User: The target is a metal-dependent hydrolase from Labilithrix luteola.

Target sequence: MVDLTHTLSPEFPFLPVEGKTFPFRSSPIATIKGDGVYANRWELTEHVGTHLDAPCHFAEGAMAIEAIPLETLFVPLAVVSIAERVATNPDTTLGAGDLMRWEKDHGEIPARAAVFLHTGWDVRTKEPGAFVNMDGAKTMRFPGFSDKAIEFLLGRRSISGIGIDTLSIDPGRDKEYAVHKELFRAGKWAVECVANLSRVPATGAFVFVAPVKVAGASGAPARIVAVW

Starting minibinder: SKEERAERARRIYRRSGPKNTVAELQPAVAELKALYAEDPNSLDIQLALGVILLYRNVARERLAREIAEGRAEPRPDDFRDR

Predicted complex (target, then binder):
């Protein structure tokens, strides 16, 4: 069993959107010494830390987080790795060819499965700026899914959702959010900032994705666990 | 048949729990993996296997504590995933 969840803290990297996103914040509202109970107030955007994105994040009127069917959140897990390619090219993407090769080695991705992309990026959360990996032109440089990979998963398979160990299912340099748009129009969920995928076998695992159930939310922090 | 496999998976699930030992759960895991290999798209088989794997992890954590405390000895297959 492996915890696929990063510890959320004020230092945890977040997707920079000027005037909109901000780091996780926590402040005390009570202490055991002063009040007999310990409690904090949290302030966060919906899409921070290891988190789930609901379809309404990019598709108007689509499913919000509290409406995601529970049977899509406890599912078979396929872990597909491109970490070797990422080591020499951070802009690389998962292609349909990578998925076809994976299936030759491990069998067809089963119905209701989640497909998690292992890039090795999760180790970068501990060094300032390394996870976002912004260049001098304010372009983020990290891997993601390609359009063709999503077309394959939606058109040829029957998945519940996808996941990635970077900030986004789209490559960092994609300003059009093509993968987000296509996936969420199809009613599938996504998880981002996944941890420890190198410790999960390619096939034979199951994943439990447990987001905070917030009415009308387009995303929430999630505890994610793989078992095999 | 598909229905027979699904019913077998449900039967294994109903008689298993988090209090079972690793030794009791390993045959259940093996049978569910065989059913899963025959019908990987079955909801009943997927759910049963996922839950029984979770029970085995709980049992393994309990066994590991007992071994560390000198109250049990590991068996060859206790921590094998096959």
């Amino acid at each position: 069993m492996v915890d696929l969840t990063h510890t959320l803290s004020p230092e945890f990297p977040f997707l920079p959107v000027e005037g909109k996103t901000f780091p996780f914040r926590s402040s005390p509202i009570a202490t055991i010494k002063g009040d007999g109970v310990y409690a904090n107030r949290w302030e966060l955007t919906e899409h921070v830390g290891t988190h789930l994105d609901a379809p309404c994040h990019f598709a108007e009127g689509a499913m919000a987080i509290e409406a995601i069917p529970l049977e899509t959140l406890f599912v078979p897990l396929a872990v597909v790795s491109i970490a070797e390619r990422v080591a020499t090219n951070p802009d690389t993407t998962l292609g349909a060819g990578d998925l076809m090769r994976w299936e030759k080695d491990h069998g067809e991705i089963p119905a209701r499965a989640a497909v998690f992309l292992h890039t090795g990026w999760d180790v970068r959360t501990k060094e300032p700026g390394a996870f976002v990996n912004m260049d001098g032109a304010k372009t983020m440089r990290f891997p993601g899914f390609s359009d063709k990979a999503i077309e394959f998963l939606l058109g040829r398979r029957s998945i519940s959702g996808i996941g990635i160990d970077t900030l986004s299912i789209d490559p960092g340099r994609d300003k059009e959010y093509a993968v987000h748009k296509e996936l969420f129009r199809a009613g599938k969920w996504a998880v981002e900032c996944v941890a420890n995928l190198s410790r999960v076998p390619a096939t034979g695992a199951f994943v439990f994705v447990a987001p905070v159930k917030v009415a009308g939310a387009s995303g929430a922090p999630a505890r994610i666990v793989a078992v095999w | 048949s598909k229905e027979e496999r699904a019913e077998r998976a449900r039967r294994i699930y109903r008689r298993s729990g988090p209090k079972n030992t690793v030794a009791e759960l390993q045959p259940a895991v093996a049978e569910l993996k065989a059913l899963y290999a025959e019908d990987p798209n079955s909801l009943d088989i997927q759910l049963a296997l996922g839950v029984i794997l979770l029970y085995r992890n709980v049992a393994r954590e309990r066994l590991a504590r007992e071994i560390a405390e000198g109250r049990a000895e590991p068996r060859p297959d206790d921590f094998r995933d096959r």

Reply: Every structure and effect described here is computed by prediction, not measured.

User: Is L43F/L53Q predicted to make this binder stickier to the target?

Reply: No, about equally sticky, so the parent sequence stays. Both positions lie in the binder's helix 3. Phe43 rests against the target's Arg112, as leucine does. Leu53 lies against the target's Phe206, Val227 and Trp228, while the more polar Gln53 keeps only Trp228. Either that loss costs little or Phe43 offsets it.

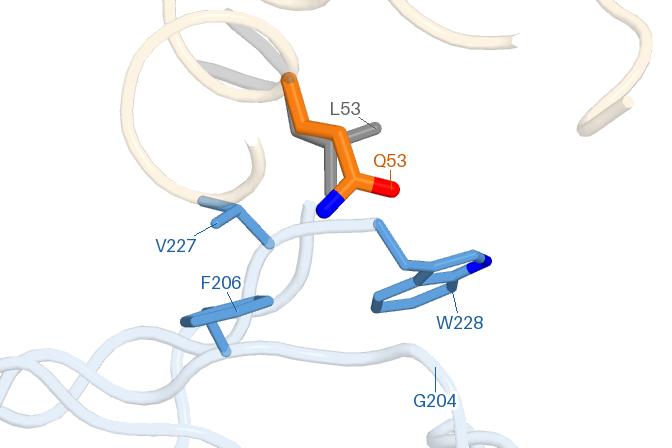
L53Q beside the target's Phe206, Val227 and Trp228, with the old side chain gray, the new one orange and target residues blue. Only one of the repeated predictions is pictured each time, with dashes for its possible hydrogen bonds; the text goes by what most predictions agree on, which may be fewer bonds.

User: Would the Q46E/L54M mutant be preferred over the parent sequence?

Reply: No, the parent is predicted to bind far better. Its Gln46, in helix 3, sits against the target's Pro76 and Phe206 and hydrogen-bonds to Arg112 and the Ala111 backbone. The binder's Leu54 only grazes the target's Met1 and Val227. The mutant cannot be placed reliably. Glutamate lacks glutamine's hydrogen-bond donor and may bury a charge, though Met54 could contribute too.

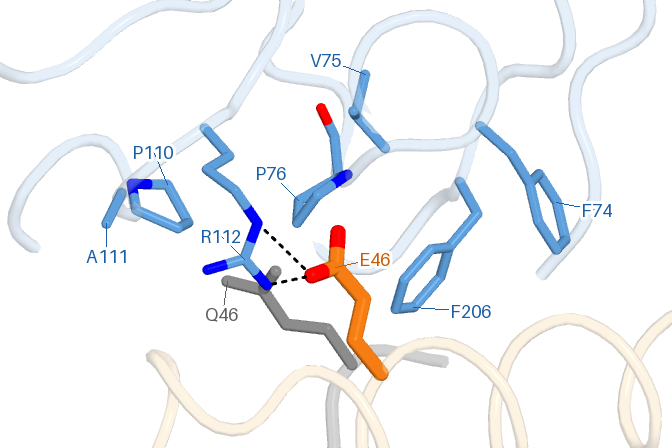
Q46E with the target's Pro76, Ala111, Arg112 and Phe206.

User: Does L49S/G50L bind less or more avidly?

Reply: Less avidly, in the prediction, and its placement is uncertain. In the parent's helix 3, Leu49 leans on the target's Phe206, and Gly50 just brushes Phe74, Phe206 and Val227. Serine offers less hydrophobic surface, while leucine may crowd the space glycine leaves open. Either could be responsible.

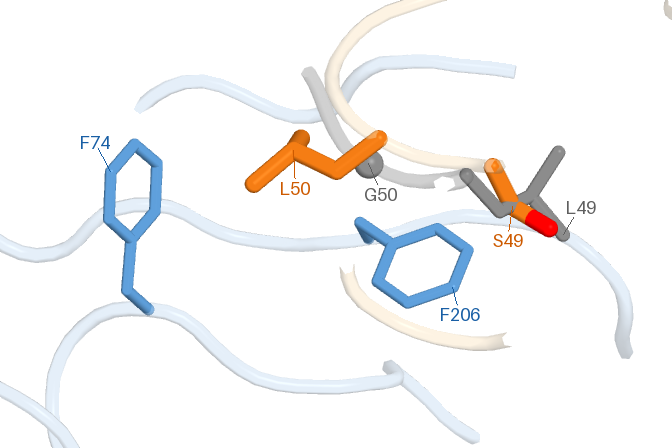
G50L and L49S with the target's Phe74 and Phe206.

User: Does Y13L/G17S/D44S weaken or strengthen binding?

Reply: It strengthens predicted binding, and this mutant becomes the parent sequence. The positions lie in helix 1, a loop and helix 3, respectively, and none steadily contacts the target before or after. Elsewhere, the binder's Leu54 settles against the target's Phe74 and Val227, while its Val51 eases off Phe74. The helix may sit slightly differently, but the contacts do not show which substitution helps.

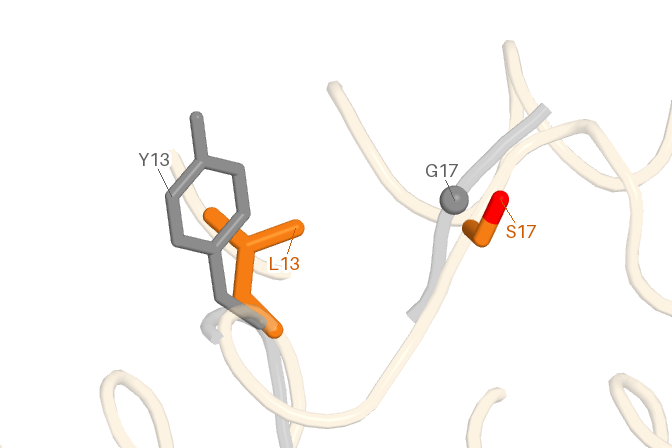
Y13L and G17S, with no target residue close enough to be drawn.

User: Does Q46T/N57D make the binder stickier?

Reply: No, it is predicted to be far less sticky, with no dependable bound arrangement. Threonine is probably too short to reproduce Gln46's hydrogen bonds to the target's Ala111 and Arg112. Further along helix 3, the parent's Asn57 touches the target's Met1 and hydrogen-bonds to its backbone. Aspartate replaces that amide with a charge, so both substitutions are suspects.

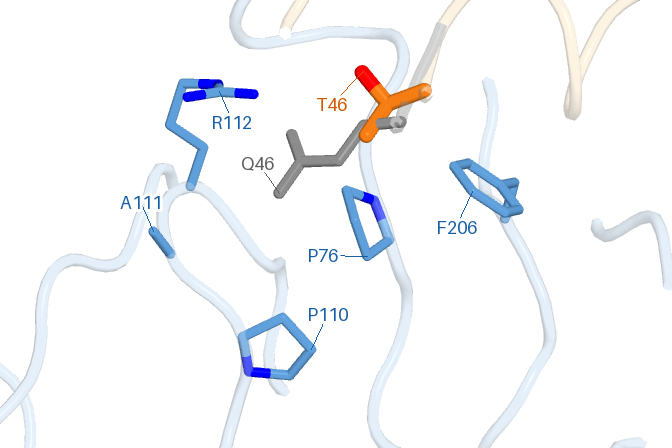
Q46T with the target's Pro76, Ala111, Arg112 and Phe206.

User: Would Y36M/Q46K be preferred for engaging the target?

Reply: No, the modelling strongly favors the parent and finds no convincing fit for the mutant. The binder's Tyr36, in helix 2, only skims the target's Pro76 and Pro110. Lys46 seems the likelier problem, since it replaces a well-connected amide and would bring a positive charge near the target's Arg112.

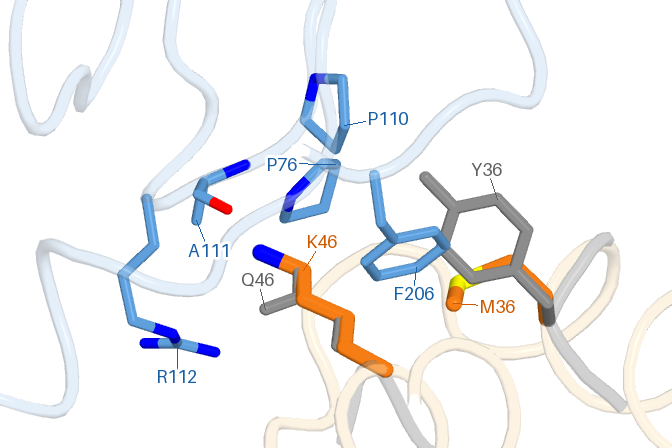
Q46K and Y36M laid onto the parent's pose, with the target's Pro76, Pro110, Ala111 and Arg112.

User: Is L53A/L54Q a less or more avid binder?

Reply: Far less avid, by prediction, and its position on the target is unresolved. The parent's two leucines together cover the target's Phe74, Phe206, Val227 and Trp228. A small alanine and a polar glutamine would cover this greasy patch poorly. Since the earlier mutant with Gln53 holds steady, Leu53 itself seems dispensable, and the trouble may be alanine's size, the loss of Leu54 or both.

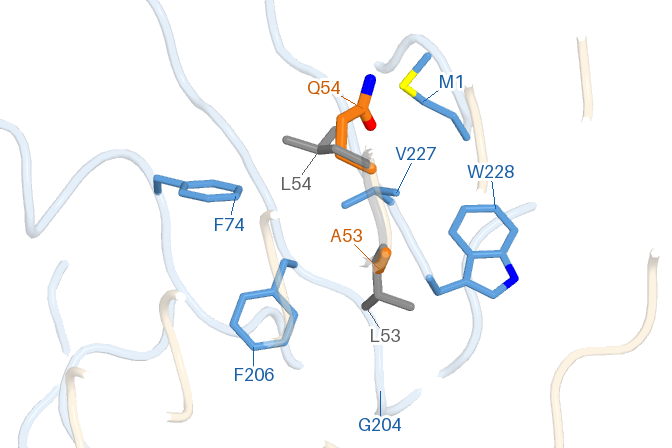
L53A and L54Q laid onto the parent's pose, with the target's Phe74, Phe206, Val227 and Trp228.

User: Does L43V/N57Y weaken or strengthen binding?

Reply: It weakens computed binding. The binder's Val43 still meets the target's Arg112, and its Tyr57 still touches Met1, but the hydrogen bond to the Met1 backbone is gone. That loss, tyrosine's bulk or valine's poorer fit to a helix might account for the decline.

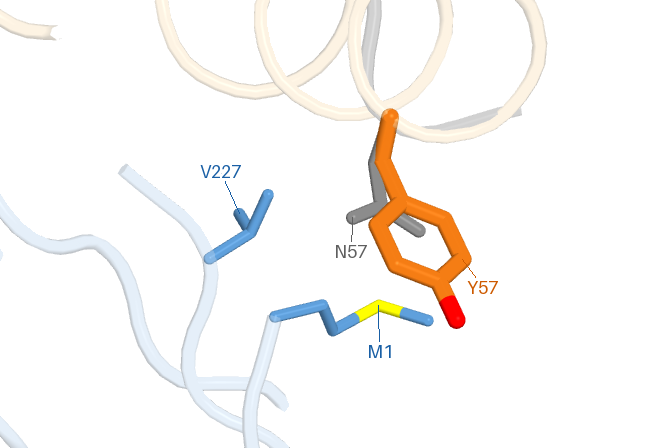
N57Y with the target's Met1 and Val227.

User: Does L43D/Q46M/N57Y make the binder stickier?

Reply: No, far less sticky in the model, which cannot settle on a pose. Methionine cannot make Gln46's hydrogen bonds to the target's Ala111 and Arg112, and aspartate gives up Leu43's nonpolar contact with Arg112. The previous mutant keeps a defined pose with Tyr57, so the other two substitutions are more suspect.

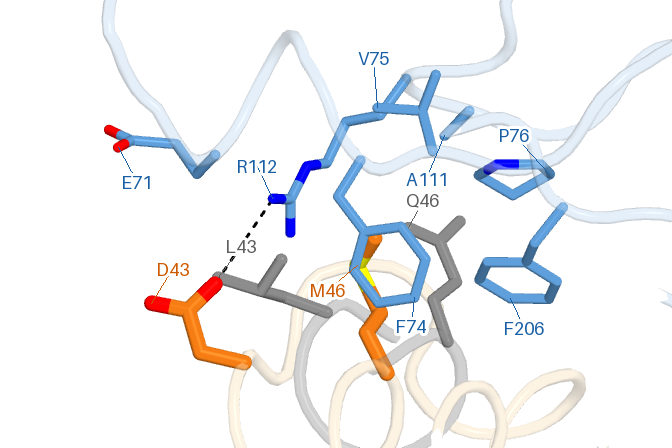
Q46M and L43D with the target's Glu71, Pro76, Ala111, Arg112 and Phe206.

User: Would V51S/N57S be preferred over the parent?

Reply: Yes, it is predicted to bind better and becomes the parent sequence. In helix 3, Ser51 grazes the target's Phe74, as valine does. The binder's Ser57 stays against the target's Met1 without the backbone hydrogen bond, and its Leu54 slips off Phe74. These contacts do not explain the gain, but they suggest that the bond to Met1 is optional.

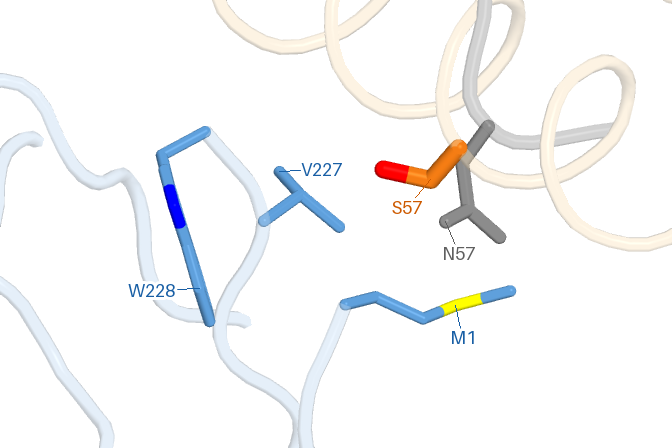
N57S with the target's Met1, Val227 and Trp228.

User: Does R56L/S57M bind less or more avidly?

Reply: Far less avidly, the prediction says. The parent's Arg56, in helix 3, hydrogen-bonds to the backbone of the target's Trp228, whereas Leu56 finds no lasting contact. Met57 still touches the target's Met1. The binder's Leu54 regains Phe74, but its loop residues suffer: Asp81 lets go of Trp228, and Asn41 loses a backbone hydrogen bond to Arg112. Arg56 may anchor this end, though Met57 could share the blame.

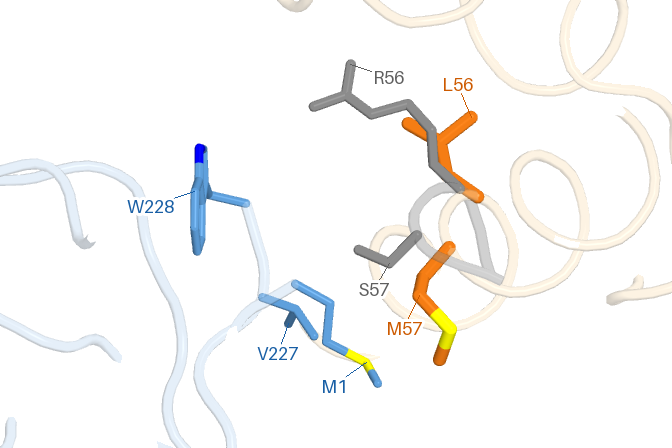
S57M and R56L with the target's Met1, Val227 and Trp228.

User: Does N41F/S57A weaken or strengthen binding?

Reply: It greatly weakens predicted binding. The parent's Asn41 nestles against the target's Ala111 and hydrogen-bonds to its backbone and to Arg112. Phe41 merely rests on Arg112, while Ala57 keeps the contact with Met1. The binder's Tyr36 and Pro40 gain contacts around the target's Ala111, but its Leu43 leaves Arg112, and its Gln46 loses Pro76 and the bond to Ala111. The bulky ring probably disturbs this polar network, although its effect is not isolated.

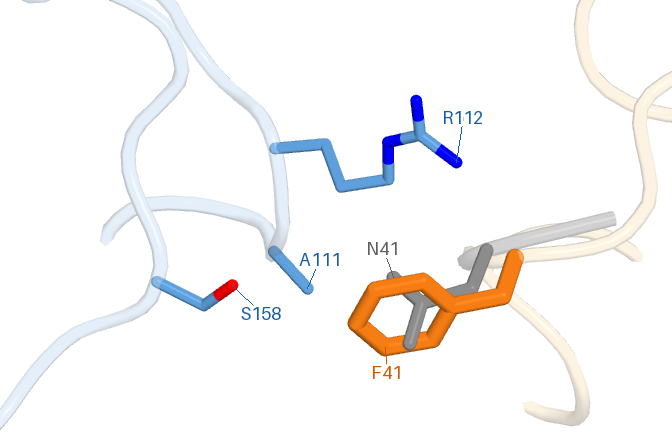
N41F, with the old binder laid onto the new pose, beside the target's Ala111 and Arg112.

User: Does L43Y/D81N make the binder stickier?

Reply: Yes, it is predicted to be stickier, and it becomes the parent sequence. The binder's Tyr43 keeps the contact with the target's Arg112 and also reaches Glu71. A long aromatic side chain with a polar tip plausibly suits these charged neighbors. The binder's Asn81 still lies against the target's Trp228 but lacks aspartate's hydrogen bond to it. Either substitution could supply the gain.

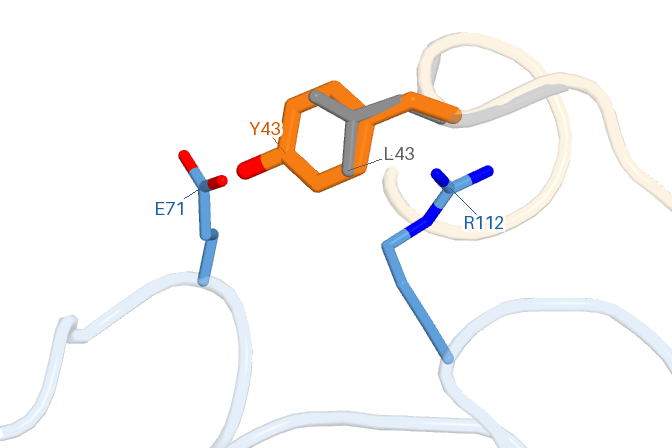
L43Y with the target's Glu71 and Arg112.

User: Would S51A/S57A/R60M be preferred over the parent?

Reply: No, the parent is expected to bind better. In helix 3, Ala51 and Ala57 keep the serines' contacts, faint with the target's Phe74 and closer with Met1. The binder's Arg60 brushes the target's Trp228, but Met60 makes no steady contact, and Asn81 also comes away from Trp228. Removing polar groups may loosen this end of the interface.

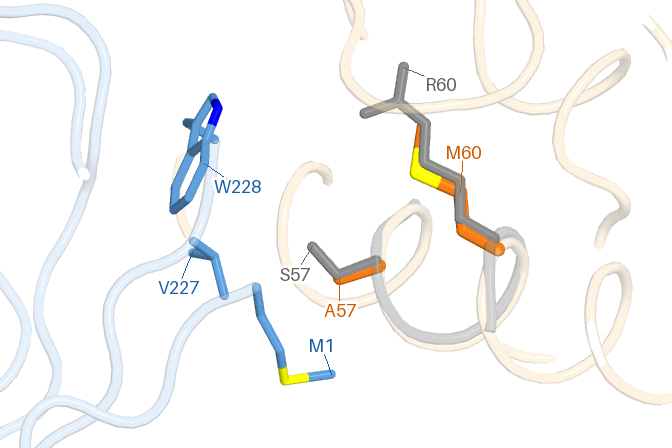
S57A and R60M with the target's Met1, Val227 and Trp228.

User: Does N41Y/Q46F bind less or more avidly?

Reply: Far less avidly by prediction, with no trustworthy pose, so the parent stays. Both binder amides that hydrogen-bond to the backbone of the target's Ala111 become bulky rings, which probably cannot fit the same way or restore those bonds.

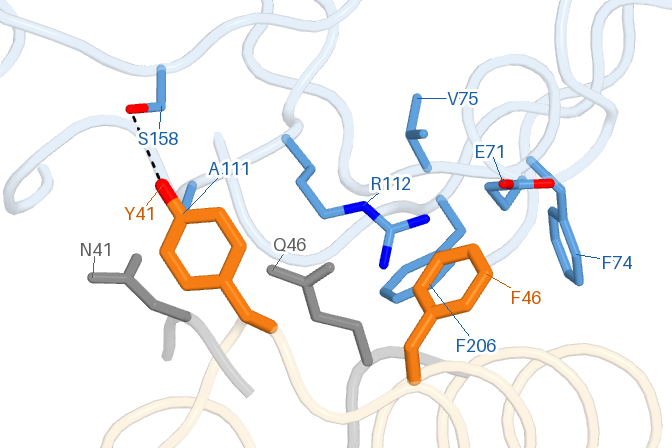
Q46F and N41Y with the target's Phe74, Ala111, Arg112 and Phe206.

User: Which sequence is best overall?

Reply: The one carrying Y13L/G17S/L43Y/D44S/V51S/N57S/D81N. It is predicted to bind far better than the start, and its interface is modelled with confidence.

Final minibinder: SKEERAERARRILRRSSPKNTVAELQPAVAELKALYAEDPNSYSIQLALGSILLYRSVARERLAREIAEGRAEPRPDDFRNR

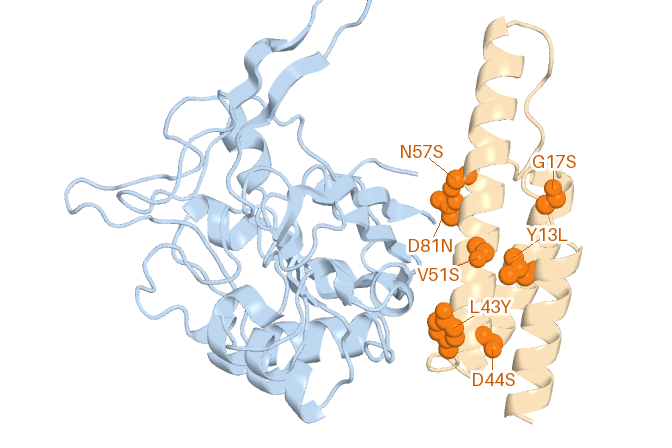
The final complex, with the target pale blue, the binder pale orange and side chains that differ from the start as orange spheres.

User: What does this target want from a binder?

Reply: The predictions favor amide side chains at binder positions 41 and 46, hydrogen-bonding to the target's Ala111 and Arg112 loop. Every mutant replacing Asn41 or Gln46 fares far worse, though always alongside other substitutions.

They also favor hydrophobic cover from helix 3, with Leu47 on the target's Phe74, Leu49 on Phe206, and Leu53 across Phe206, Val227 and Trp228. On one side, the binder's Tyr43 spans the target's Glu71 and Arg112. On the other, its Arg56 bonds to the Trp228 backbone, a small polar Ser57 meets Met1, and Asn81 rests on Trp228.

The predictions argue against rings at binder positions 41 and 46, a charge at 46, stripping the leucines from 53 and 54 together, and trading the polar residues at 56, 57 and 60 for nonpolar ones.